A leucine at the very end of the target chain lies in the thick of this binding site, with both contacting helices of an 80-residue minibinder resting against it. The target is an ATP-binding protein, or possibly one domain of it.

Target sequence: MTKPAAPKRHLPTSPFKAPVAPAPKHFAVGDQVTHDMYGLGRVLGVEDGIAVLVDFGSSQMRILSPYSKMTKL

Starting binder: SKLSKREKRAVRKMRRMFALLIALLRKMLAEGRTISKANGQEFLDYIQELEQKYKNMPGAMKIIARGKREVLGLVALLLQ

Structure prediction before any mutation:
């Protein structure tokens, strides 16, 4: 079983208008995470640069980039 | 030794992880929120995984035991 071909490109934002951005967050399958609204979860899948699928127990949520409310433990 | 360095890293990681879990739970409690039984179980399951992962590292296990007591207490207050 192979991963999908190159993920959909996310066009870069305009560099001239971006404020100082925090470092990008990176997640991997199996990571334990917290989400400010959904609590404790575990990463089930990653769409590189796009989204993270997270199991929070009662629900599975597709969390879109950027991941400002989510923290890797 | 290598084991000593690994244990120091594990202790720092466990302190950080429990600080984050406790802060989240305290914020939920202060906001008057509740969590489902399934969400509460996720915290218990995760702590059980940590206990298995670090069973041979007494320093890390001490941090986990302390954090577990705090997390379980907060979870109990938050359950619906």

Every structure and every change in binding described here is computed, not measured.

The binder's helix 1 runs past that leucine, L73, and over target T71, T34, D36 and G39. Helix 2 covers target L40 and reaches R42 and the F56 to S58 loop. Each round mutates the incumbent, the best design so far, which is initially the starting binder.

## Round 1: The loop arginine

R33->F replaces a binder arginine that hydrogen-bonds to the backbone of target D36 and M37. With this mutation, the predicted hold on the target loosens sharply. No reliable pose emerges, but phenylalanine cannot donate those hydrogen bonds, which probably contributes.

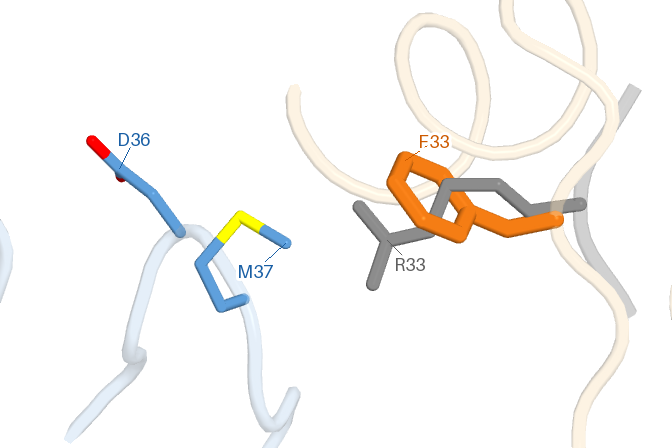
R33->F overlaid on the incumbent's pose near target D36 and M37, with the old side chain gray, the new one orange and target residues blue. Each close-up shows one of several predicted models, with close polar atoms joined by dashes; the text counts only contacts that most of the models share.

## Round 2: Loop and helix 2

R33->Y + Y46->P + E49->W changes the same arginine, a tyrosine lying against target Q32, L40 and L73, and a glutamate salt-bridged to target R42. Introducing them is predicted to lower binding greatly. The pose is uncertain and the blame cannot be divided, though proline within a helix is an obvious suspect.

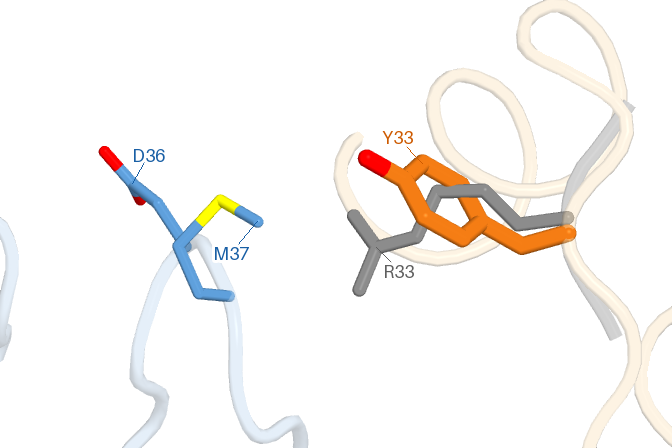
R33->Y overlaid on the incumbent's pose, beside target D36 and M37.

## Round 3: Position 13

K13->L alters a helix 1 lysine that only grazes target L73. Predicted affinity falls far below the incumbent's. There is no dependable pose, and so faint a contact does not explain the loss.

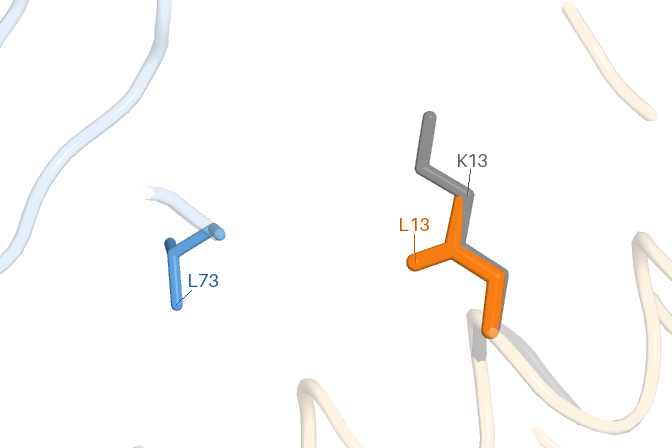
K13->L superposed on the incumbent's pose, with target L73.

## Round 4: The salt bridge

E49->P removes the helix 2 partner of target R42. The modelled grip becomes much looser. The variant cannot be placed with confidence; proline both deletes the charge and tends to distort a helix, and either could matter.

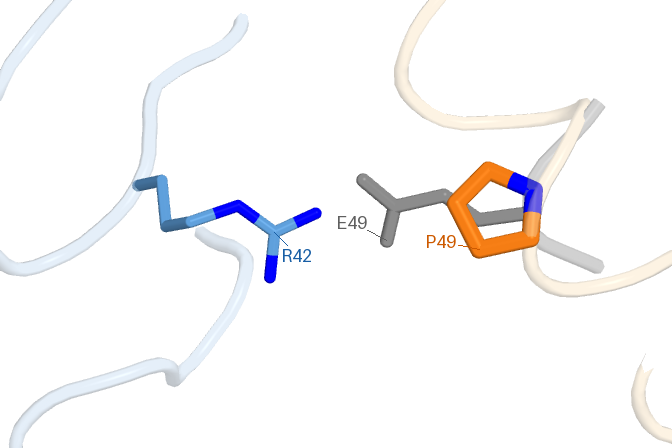
E49->P superposed on the incumbent's pose, with target R42.

## Round 5: Tryptophan at 46

Y46->W enlarges the helix 2 ring that sits on target Q32, L40 and L73. This mutation is expected to lower binding. Its contacts are unresolved, but the broader ring may fit that surface less well.

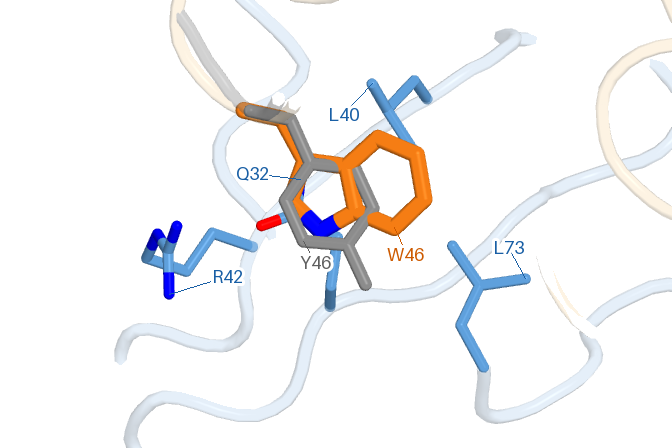
Y46->W overlaid on the incumbent's pose, among target Q32, L40, R42 and L73.

## Round 6: Asparagine at 46

Y46->N puts a small amide in place of the same ring on target Q32, L40 and L73. Computed affinity is greatly diminished. Without a trustworthy pose, I can only infer that asparagine is too short and polar to cover the leucines.

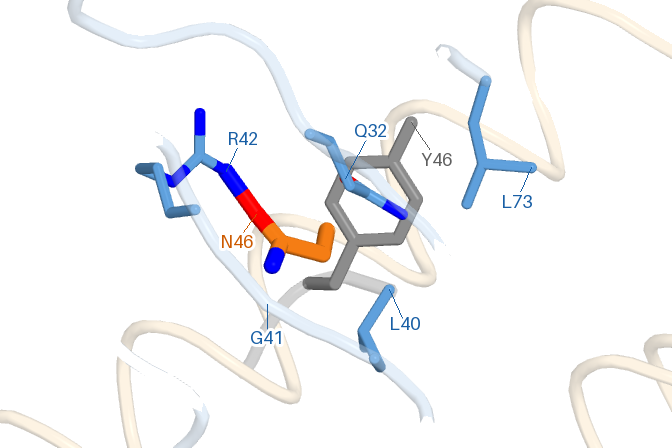
Y46->N with target Q32, L40, G41, R42 and L73.

## Round 7: Both helices

In R16->K + L21->F + E49->I, the outgoing arginine hydrogen-bonds to the backbone of target K72, the leucine brushes target T34, L40 and L73, and the glutamate pairs with target R42. The predicted hold loosens. Disrupted polar contacts are a plausible cause, but the pose is unsettled and no mutation is isolated.

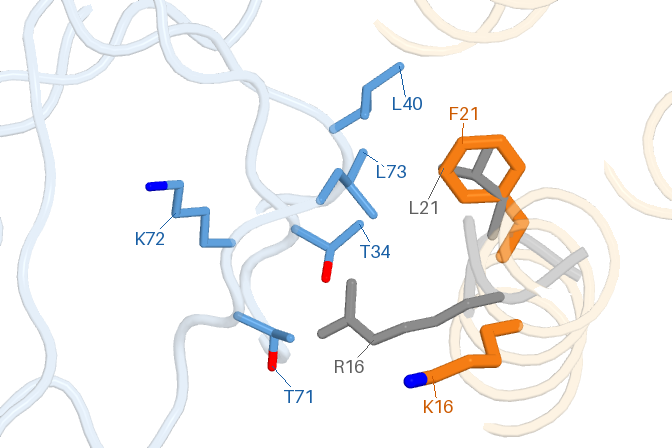
L21->F and R16->K with target T34, L40, T71, K72 and L73.

## Round 8: Helix 1 and loop

R16->Y + L24->H + R33->Y replaces the arginines bonded to the target backbone at K72, D36 and M37, plus a leucine resting on target T34, D36 and G39. Introducing the set is predicted to lower binding. Lost hydrogen bonds may be responsible, though with no firm pose it is unclear why this costs less than R33->F alone.

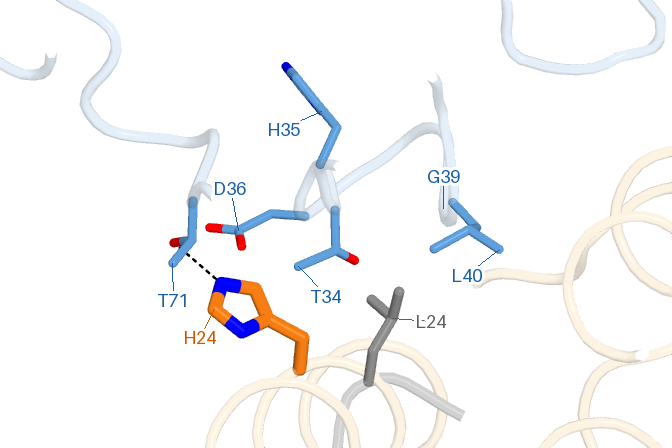
L24->H with target T34, H35, D36, G39, L40 and T71.

## Round 9: The nonpolar face

L20->Y + L24->V + Y46->M changes the side chains covering, respectively, target T71 and L73; T34, D36 and G39; and Q32, L40 and L73. Predicted affinity drops steeply, leaving the starting binder as incumbent. No convincing pose results; reshaping so much of the face probably spoils the fit.

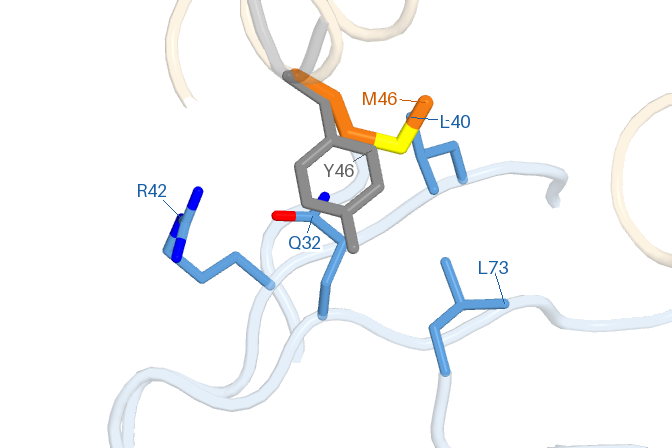
Y46->M overlaid on the incumbent's pose, with target Q32, L40, R42 and L73.

## Round 10: Positions 27, 28 and 43

K27->R + M28->F + F43->Y alters a lysine with no lasting target contact, a methionine that skims target G39, and a helix 2 phenylalanine lying on target L40. The modelled hold tightens greatly, and this variant becomes the incumbent.

On helix 1, F28 now lies against target D36 and G39, while R27 just reaches D36. Binder Y43 keeps the packing on target L40 and adds a hydrogen bond to its backbone. Glycine leaves room for a flat ring, and a tyrosine hydroxyl can satisfy an exposed strand backbone, so both changes plausibly help, although the credit belongs to the whole set.

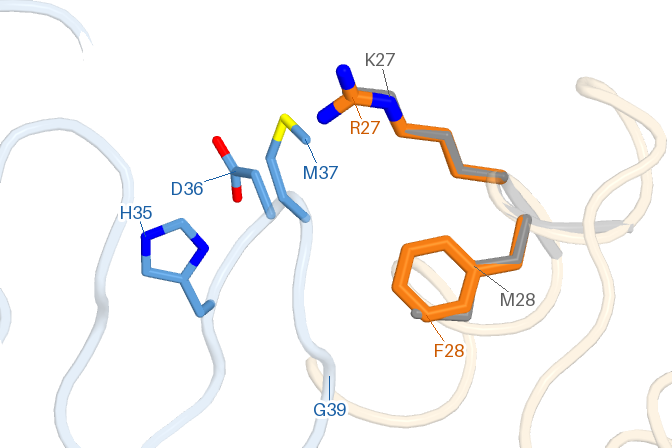
M28->F and K27->R with target H35, D36, M37 and G39.

## Round 11: Histidine at 27

R27->H swaps the new arginine, which lightly touches target D36. The swap is expected to lower binding. Histidine makes a similarly faint contact, so the contacts say little, but being shorter and mostly neutral it may attract the aspartate less.

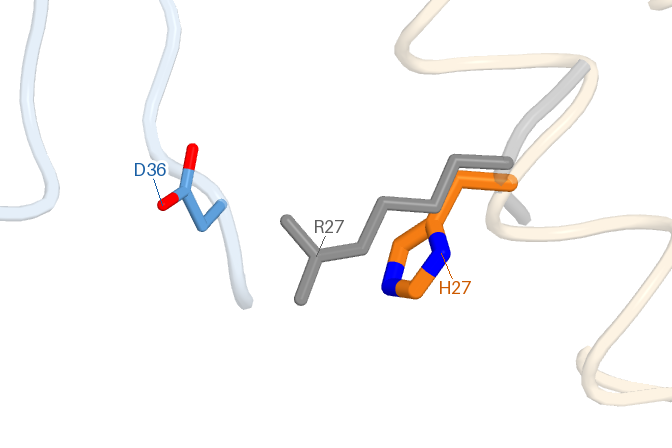
R27->H beside target D36.

## Round 12: Position 39

N39->W replaces a helix 2 asparagine that hydrogen-bonds to target S58 and the F56 backbone in the starting model, but only brushes Y38, F56 and S58 in the incumbent. Computed affinity is much diminished. The placement is unreliable; perhaps tryptophan is too bulky so near the target's loop.

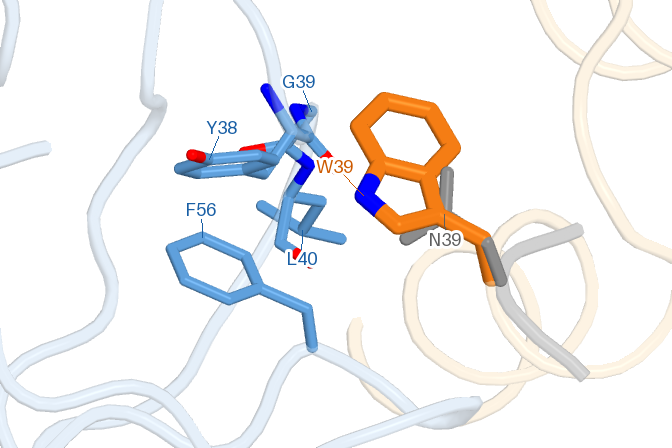
N39->W superposed on the incumbent's pose, with target Y38, G39, L40 and F56.

## Round 13: Position 42

E42->V changes a helix 2 glutamate that leans on target F56 and G57, close to the likewise negative D55. The predicted hold tightens, and the mutation is carried forward. V42 settles on target L40, and binder L21 now packs there too. Relief of charge repulsion and better burial of L40 are both likely contributors.

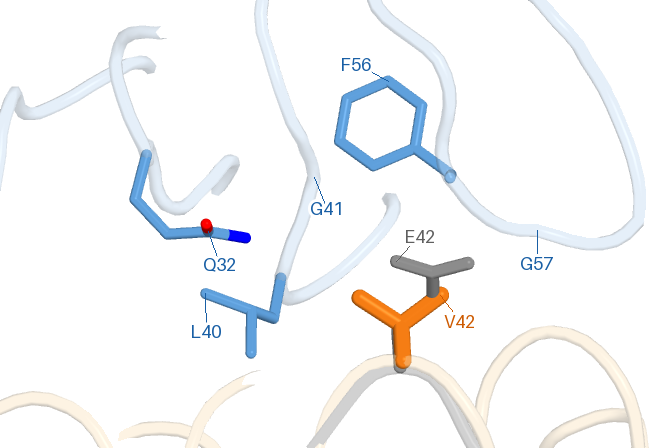
E42->V with target Q32, L40, G41, F56 and G57.

## Round 14: Position 17

M17->I exchanges a helix 1 methionine that rests on target L73. Introducing it is predicted to raise binding, giving a new incumbent. Isoleucine meets the same leucine, so no new partner explains the gain; a compact, less flexible side chain may simply fit at lower cost.

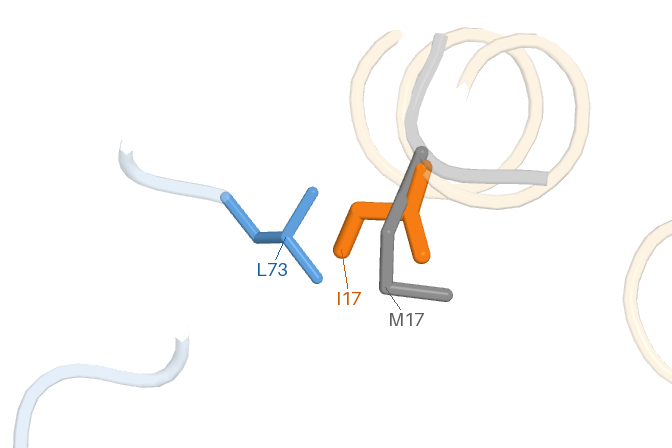
M17->I beside target L73.

## Round 15: The amino terminus

K2->N alters a binder loop residue with no persistent target contact. Predicted affinity is about the same, and the incumbent stays. The asparagine also finds no partner, which probably explains the indifference. Elsewhere binder F28 loses its packing against target D36, at no evident cost.

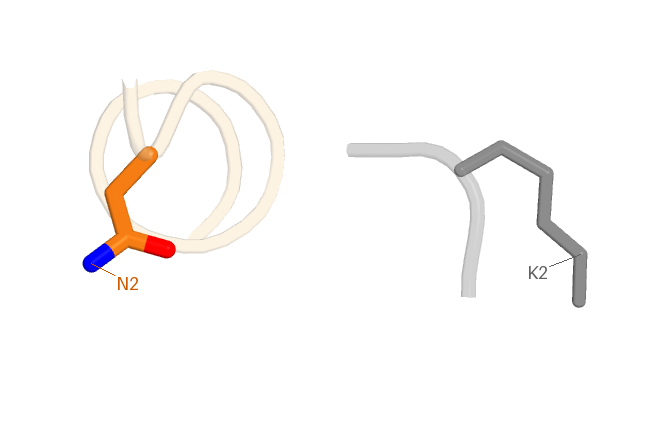
K2->N with the incumbent overlaid on the variant's pose and no target residue near enough to draw.

## Round 16: Position 20

L20->F enlarges a helix 1 leucine that contacts target L73. With it, the modelled hold loosens. The ring lies on target T34 and T71 instead, and binder R33 gains packing on target M37. However, binder R16 loses its hydrogen bond to target K72, and binder L21 and L24 lose their packing on target L40 and D36, respectively. The extra bulk seems to unseat helix 1.

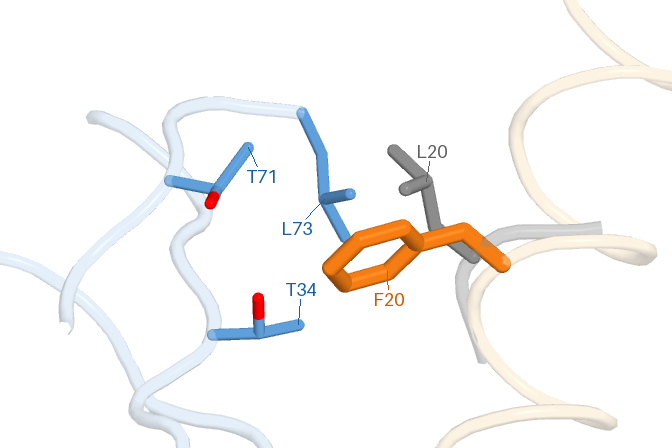
L20->F with target T34, T71 and L73.

## Round 17: Positions 17, 38 and 43

I17->W + A38->P + Y43->V replaces the isoleucine on target L73, a helix 2 alanine on target S58, and the tyrosine that covers and hydrogen-bonds to target L40. Together they are predicted to lower binding greatly.

Binder W17 hydrogen-bonds to target Q32 and spreads over Q32, L40 and L73. Binder P38 meets target G57 and S58, and V43 still touches target L40 but without the hydrogen bond. Binder Y46 leaves target L73 for G41 and a hydrogen bond to the R42 backbone, while binder R33 picks up packing on target M37. The lost tyrosine, a shifted Y46 or strain from proline could each outweigh these new contacts.

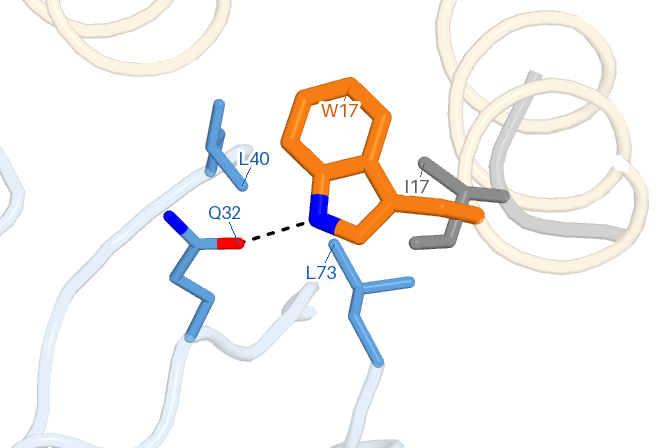
I17->W with target Q32, L40 and L73.

## What the target wants

The best design is the incumbent from round 14, carrying M17->I + K27->R + M28->F + E42->V + F43->Y. It is predicted to bind far better than the start, and its interface is modelled with confidence.

Final binder: SKLSKREKRAVRKMRRIFALLIALLRRFLAEGRTISKANGQVYLDYIQELEQKYKNMPGAMKIIARGKREVLGLVALLLQ

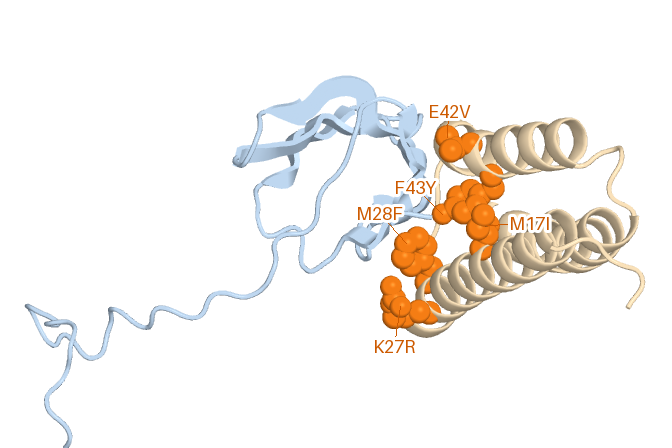
The whole final complex, with the target pale blue, the binder pale orange and side chains that differ from the start as orange spheres.

The predictions favor closely fitted nonpolar cover for the target's leucines: binder I17 and L20 on L73, binder L21, V42 and Y43 on L40, and binder Y46 spanning both. Beside them, a leucine at binder position 24 and an aromatic ring at 28 cover target D36 and G39, and a small alanine at 38 meets target S58.

Around that patch, the favored design hydrogen-bonds to the target backbone, from binder R16 to K72, R33 to M37, N39 to F56 and Y43 to L40. Its charges complement the target's, with binder R27 salt-bridged to D36 in the final model and binder E49 to R42. Support for F28 and Y43 comes only from combined mutations.

The predictions disfavor an acid at binder position 42 near target D55, larger aromatic replacements at 20, 39 or 46, and giving up the arginines at 27 and 33. They also prefer lysine to leucine at 13, for reasons the contacts do not reveal. Proline in helix 2 is best avoided, since every variant carrying one is predicted to bind far more weakly.